# A nanobody against a Bacteriovorax response regulator receiver domain

The starting design was a 122-residue nanobody that sat with its CDR2, CDR3 and part of its framework against a response regulator receiver domain protein from Bacteriovorax sp. BSW11_IV. All structures and binding outcomes here came from computation, and none was measured.

Target sequence: MRQGPALMKKIYFIERDRFLREFYEGFGKKYGVECYTDDSGIESTYIIKDMAPDVISLDVKTAIEVGLDEMMNVLNEEVISQIPVVLIQNPDEDLPEVLAKRAKKVLVRPLAIERLIDDLLE

Starting nanobody: QVQLQESGGGLVQAGGSLRLSCAVSGSISGISSLGWYRQAPGKQREFVASIVRGRYRVYRDSVKGRFTISRDNAKNTVYLQMNSLKPEDTAVYYCNAKRIFSAGSPGSDRYWGQGTQVTVSS

This is the structural model for those sequences.
């Protein structure tokens, strides 16, 4: 019986900060994961559905600045709602209740880089 | 590398209509969405509408039902039909292109037009 190849995990980062996006994109080679970044997420419903990431990493400040209602429309879309969301926030940021209820986990900066992929996927 | 030229803005009375056009030229390989943002004086630039992968239409909630985005593939032009205009629709409207990346290429590549003014008088 033929076994399929092991699937590489896919992480979809929603983050408006260009430096952080470039940082996340560097994880692929080091940790054996596919890392994709998106500066807004709000026009990306069909991209996310086609990609079918294992987890969405959502920067809280980005979600608020882009448009919280529009972000929730994406995250609660029928297919995307099945994808775990992990929030990343700064220590002093307010966390909107609608995001907290949707998310599986919240990570607070500064992040332990060597743990980040495990923290996102667990 | 992608060039975007808007036209069609102007002054219109509340309840009226305008059609904006955006001519798209240059390298369009890897462009995942084409659409419109707007910015009113003293406000953040905000999402209006987008065509994703040439087929899926996404709208800001406040314009849904009033605005229609479309594309003429032969002319490589994106249109925004704006009906039932309200004074709060007054803004500079920017055509926008977003490039999707595989691993190692960030989604931070956005291309903007110069903008076209839409003014809705009461």
């Amino acid at each position: 019986m033929r076994q399929g190849p092991a699937l590489m995990k896919k992480i979809y980062f929603i983050e408006r900060d260009r430096f952080l996006r470039e940082f996340y994109e560097g994880f692929g080679k080091k940790y054996g994961v596919e890392c994709y970044t998106d500066d807004s997420g709000i026009e990306s419903t069909y991209i996310i559905k086609d990609m079918a990431p294992d987890v969405i990493s959502l920067d809280v400040k980005t979600a608020i600045e882009v448009g919280l209602d529009e972000m929730m429309n994406v995250l609660n879309e029928e297919v995307i709602s099945q994808i775990p969301v992990v929030l990343i926030q700064n220590p002093d940021e307010d966390l909107p209740e609608v995001l907290a209820k949707r998310a599986k986990k919240v990570l607070v900066r500064p992040l332990a880089i060597e743990r980040l992929i495990d923290d996102l996927l667990e | 590398q992608v060039q975007l030229q808007e036209s069609g803005g102007g002054l219109v009375q509340a309840g009226g209509s305008l059609r904006l056009s955006c001519a798209v030229s240059g390298s369009i390989s890897g462009i995942s969405s084409l659409g419109w943002y707007r910015q009113a004086p003293g406000k953040q630039r905000e999402f209006v509408a987008s065509i994703v992968r040439g087929r899926y239409r996404v709208y800001r909630d406040s314009v849904k039902g009033r605005f229609t985005i479309s594309r003429d593939n032969a002319k490589n032009t994106v249109y925004l039909q704006m009906n039932s205009l309200k004074p709060e629709d007054t803004a500079v409207y920017y055509c926008n292109a977003k490039r999707i990346f595989s691993a190692g290429s960030p989604g931070s590549d956005r291309y903007w037009g110069q903008g076209t003014q839409v003014t809705v008088s009461s």

Residues are numbered sequentially along each chain, without an antibody numbering scheme.

In CDR3, K98 and R110 formed salt bridges with an acidic stretch of the target comprising D38, D39 and E43, while I100 rested on target I47. In CDR2, V52, Y56 and R53 met the target's helical residues I47, Y46 and D50, respectively. Framework residues Y37 and F47 contacted target E43, and framework D61 hydrogen-bonded to target N73.

## CDR2 on the helix

Against the target, V52->W made for a better predicted binder. Valine had reached only target I47, whereas tryptophan lay across Y46, I47 and D50. Its broad ring probably buried more of the helix surface, and the swap was carried forward.

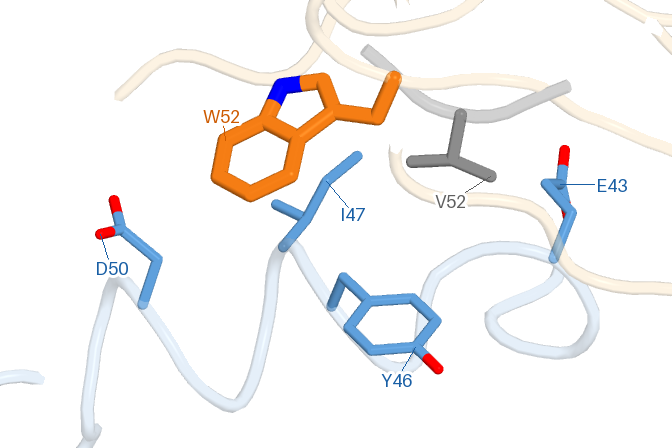
V52->W near target E43, Y46, I47 and D50, with the old side chain gray, the new one orange and target residues blue. The close-ups each come from a single predicted structure, whose polar contacts are dashed; only those that persist from model to model count as bonds in the text.

In the Y56->A variant, predicted recognition was poorer than in the best design so far. Alanine still touched target Y46, but a methyl group presumably offered that aromatic side chain less surface than a ring had. Tyrosine was kept.

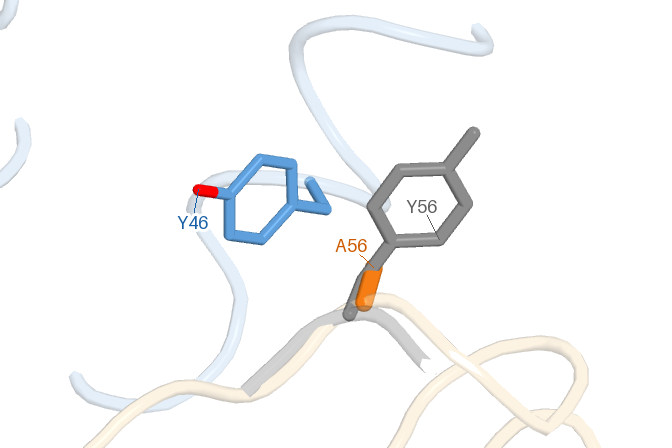
Y56->A beside target Y46.

## CDR3 along the strand

F101->Y + D109->E, both in CDR3, was expected to improve binding. Phenylalanine had only grazed the target strand from C35 to T37. Tyrosine packed against target E25, C35 and T37, hydrogen-bonded to the E25 backbone, and paired its own backbone with that of T37.

Binder D109 had formed a salt bridge with target R21 while lying near the like charge of E25; glutamate made no lasting contact. Hydrogen bonds also appeared from binder K98 to target S40 and S44, and from binder S108 to R21. The added hydroxyl and relief of repulsion might each have helped, but their effects were not separated. Both swaps were carried forward.

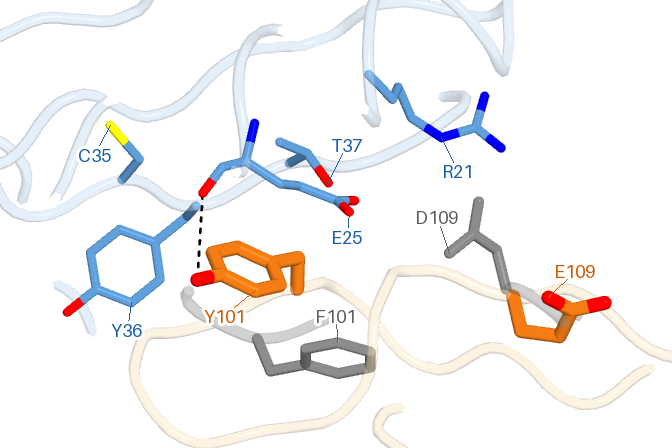
F101->Y + D109->E with target R21, E25 and C35 to T37.

When I100->D was introduced, the modelled complex was much weaker. In the best design so far, this CDR3 isoleucine lay against target Y12, D38 and M51. Aspartate ended up beside target D39 in a different pose, suggesting that a carboxylate was ill suited to a partly hydrophobic site bordered by acids.

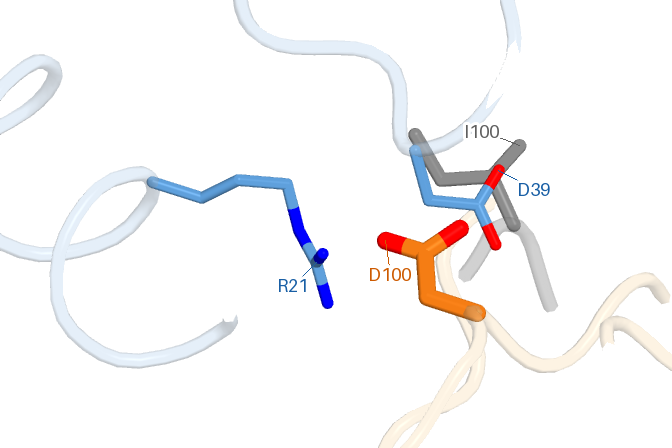
I100->D near target R21 and D39, with the old binder overlaid on the new pose.

Y101->P made for a worse predicted binder. Proline touched target Y36 but kept none of the tyrosine's contacts, consistent with its lacking both an aromatic ring and a backbone NH. Binder P106 took over contacts with target E25 and T37, while binder I100 left Y12 and binder S50 and K98 lost hydrogen bonds.

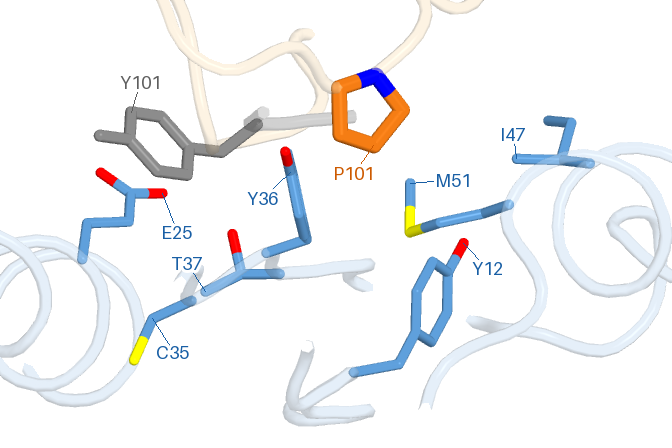
Y101->P among target Y12, E25, C35 to T37, I47 and M51.

## CDR1 and CDR2 around the acidic loop and helix

In the S33->E variant, predicted recognition was far poorer. This CDR1 serine had just brushed target E43, and with glutamate no reliable pose emerged. A longer, negative side chain so near E43 probably brought repulsion and crowding.

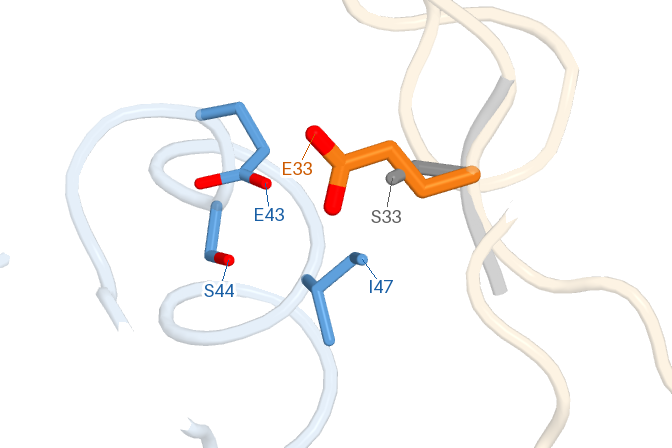
S33->E near target E43, S44 and I47, with the variant overlaid on the earlier pose.

S50->N was expected to weaken binding. The CDR2 serine had fitted against target E43 and hydrogen-bonded to its backbone; asparagine stayed in contact but lost the bond. Binder K98 also lost its bonds to target S40 and S44, and I100 its contact with Y12, as though the larger amide had disturbed a close fit.

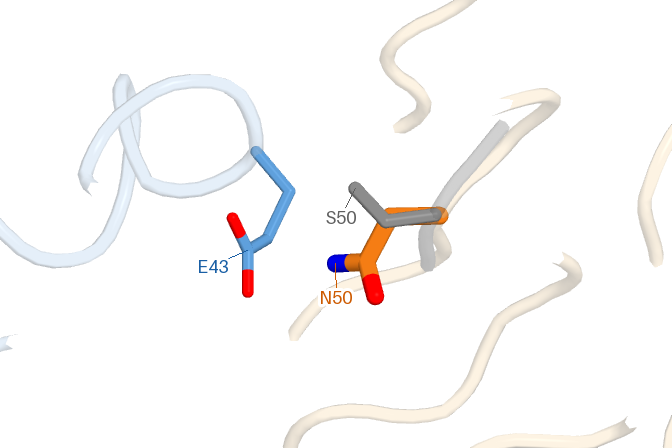
S50->N beside target E43.

With R53->S, the modelled complex was weaker. Arginine had formed a salt bridge from CDR2 to target D50. Serine, short and uncharged, made no persistent contact, so the missing ion pair was the likely cause.

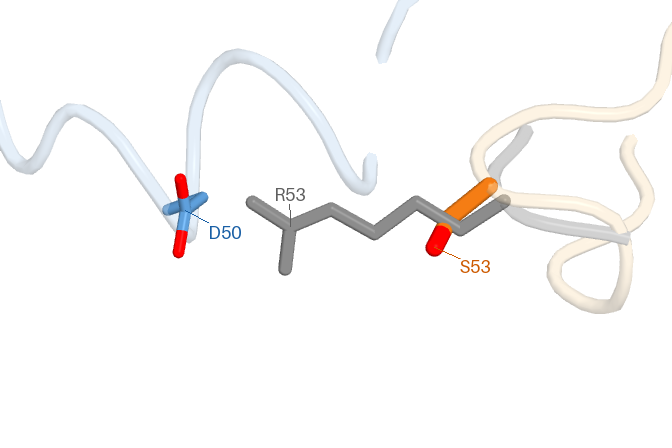
R53->S with target D50.

Against the target, S32->F made for a worse predicted binder. The CDR1 serine had lightly touched target I47, yet phenylalanine found no stable partner. Binder S50 packed less well on E43, I100 left Y12, and Y101 lost its backbone bond to T37. The added bulk seemed to unsettle the interface without contributing to it.

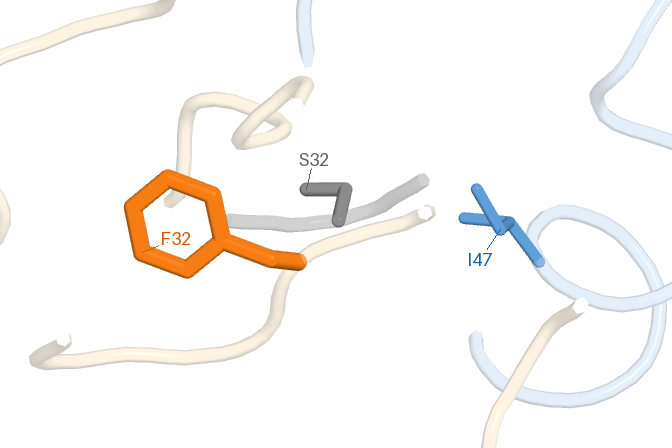
S32->F near target I47.

In the S50->K variant, predicted recognition was far poorer, and the nanobody could not be placed with confidence. Lysine might have complemented the charge of target E43, but serine had bonded to that residue's backbone at close range. As with asparagine, the side chain was probably too large for the space.

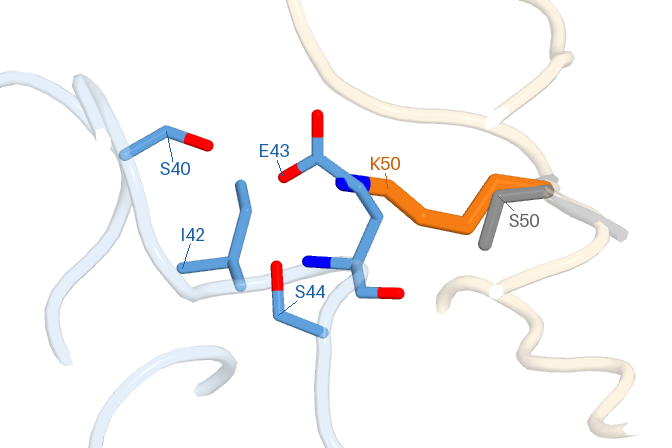
S50->K near target S40 and I42 to S44, with the variant overlaid on the earlier pose.

## CDR3 between E25 and the acidic loop

Y101->R + R110->F was expected to weaken binding severely, and gave no dependable pose. The pair removed both the tyrosine that lay on the target strand and the arginine that bridged target D39 and E43 and bonded to S40. Either loss could have mattered, and this design could not distinguish them.

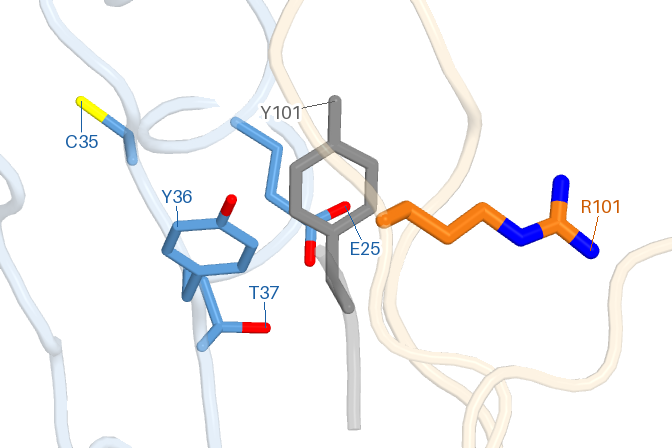
The Y101->R swap of this pair, with target E25 and C35 to T37.

When G107->E was introduced, the modelled complex was much weaker. Glycine had only skimmed target E25, and glutamate made no lasting contact. The pose shifted, and binder Y101 lost its bond to E25 and its packing on C35 and T37. Repulsion from E25, or a loop shape that depended on glycine, could have been responsible.

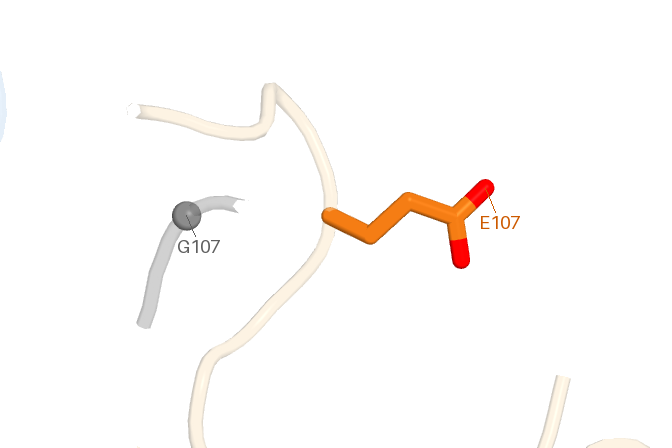
G107->E with the old binder overlaid on the new pose, and no target residue near enough to be drawn.

R110->D made for a far worse predicted binder, with no trustworthy pose. The swap put a negative charge where arginine had paired with target D39 and E43, probably turning attraction into repulsion. It also supported the idea that losing this arginine had contributed to the result of Y101->R + R110->F.

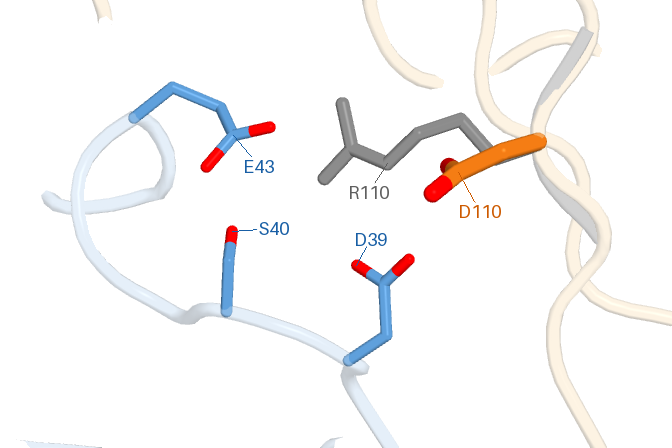
R110->D near target D39, S40 and E43, with the variant overlaid on the earlier pose.

## The helix face and the adjoining strand

In the Y56->H variant, predicted recognition was better. Histidine packed on target Y46 as tyrosine had, while binder I31 in CDR1 gained contacts with target Y36, I47 and M51. Taken with the alanine result, this suggested that a ring was useful here and that a smaller one let CDR1 settle closer, though the local contact did not explain the gain. The swap was carried forward.

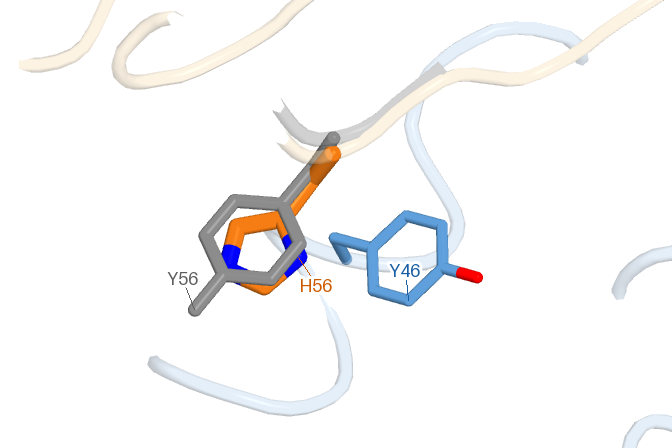
Y56->H beside target Y46.

W52->V + I100->D was expected to weaken binding sharply relative to this new best design so far. No credible pose remained once tryptophan was taken from the target helix and isoleucine from its site, now on target Y12, Y36 and D38. Both valine and aspartate had been disfavored in earlier single comparisons, so both may have contributed.

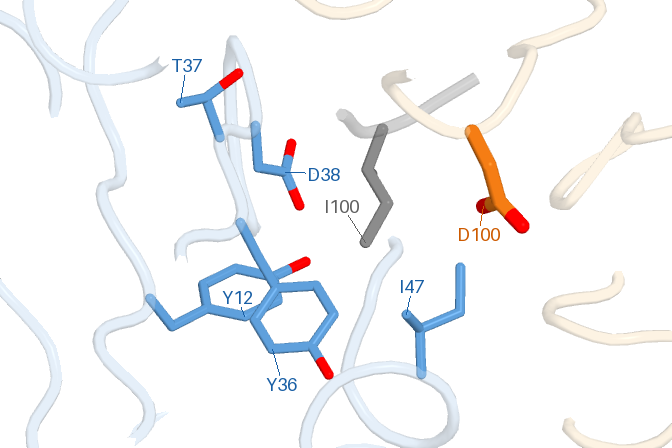
The I100->D swap of this pair near target Y12, Y36 to D38 and I47, with the variant overlaid on the earlier pose.

When Y101->P was introduced again, now alongside H56, the modelled complex was much weaker. Proline lay on target Y36 and M51 in a shifted pose, and binder P106 and S108 made backbone bonds to T37 in place of tyrosine. Binder I31 lost its contacts with Y36, I47 and M51, which may explain why the penalty was larger this time.

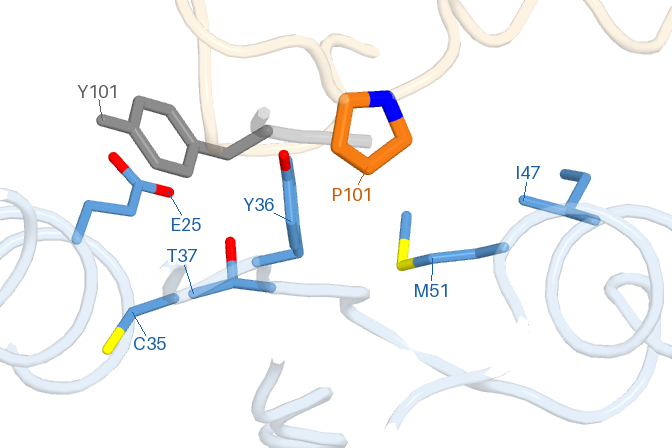
Y101->P among target E25, C35 to T37, I47 and M51.

L34->I + W52->V made for a far worse predicted binder. Neither leucine nor isoleucine at CDR1 position 34 had steady contact with the target. Valine again reached only target I47, giving up Y46 and D50, and binder I31 lost its packing. This agreed with the earlier preference for tryptophan, although an indirect effect of L34->I could not be excluded.

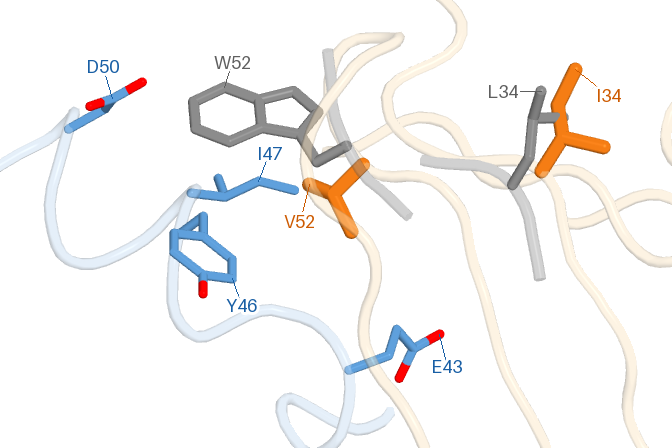
L34->I + W52->V with target E43, Y46, I47 and D50.

## The assembled interface

The best design overall carried V52->W + Y56->H + F101->Y + D109->E. It was predicted to bind far better than the starting nanobody, and its interface was modelled with confidence.

Final nanobody: QVQLQESGGGLVQAGGSLRLSCAVSGSISGISSLGWYRQAPGKQREFVASIWRGRHRVYRDSVKGRFTISRDNAKNTVYLQMNSLKPEDTAVYYCNAKRIYSAGSPGSERYWGQGTQVTVSS

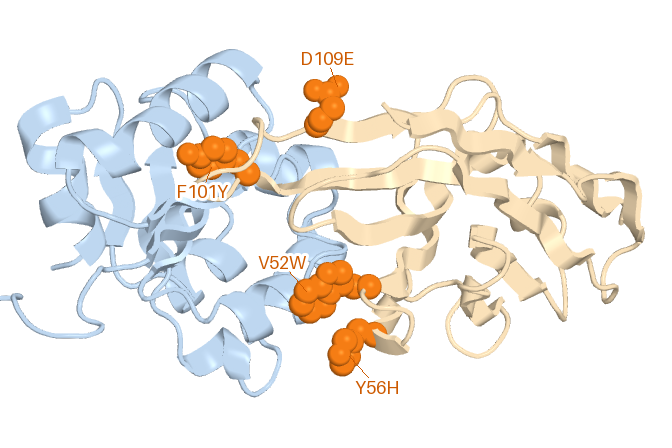
The final complex, with the target pale blue, the binder pale orange and side chains that differ from the start shown as orange spheres.

## What the target asked of a binder

On the target helix, the predictions favored a broad aromatic at binder position 52, a compact ring at 56 against Y46, and arginine at 53 opposite D50. Along the target strand, they favored hydrophobic isoleucine at 100 and tyrosine at 101, the latter adopted together with glutamate at 109. Binder I31 bridged strand and helix, though it was never varied.

At the acidic loop, the favored design supplied positive charge through R110 and the untested K98, with a small serine at 50 bonding to the backbone of target E43. The predictions disfavored acidic side chains at binder positions 33, 100, 107 and 110, larger residues at 32 and 50, short replacements at 52, 53 and 56, and proline at 101.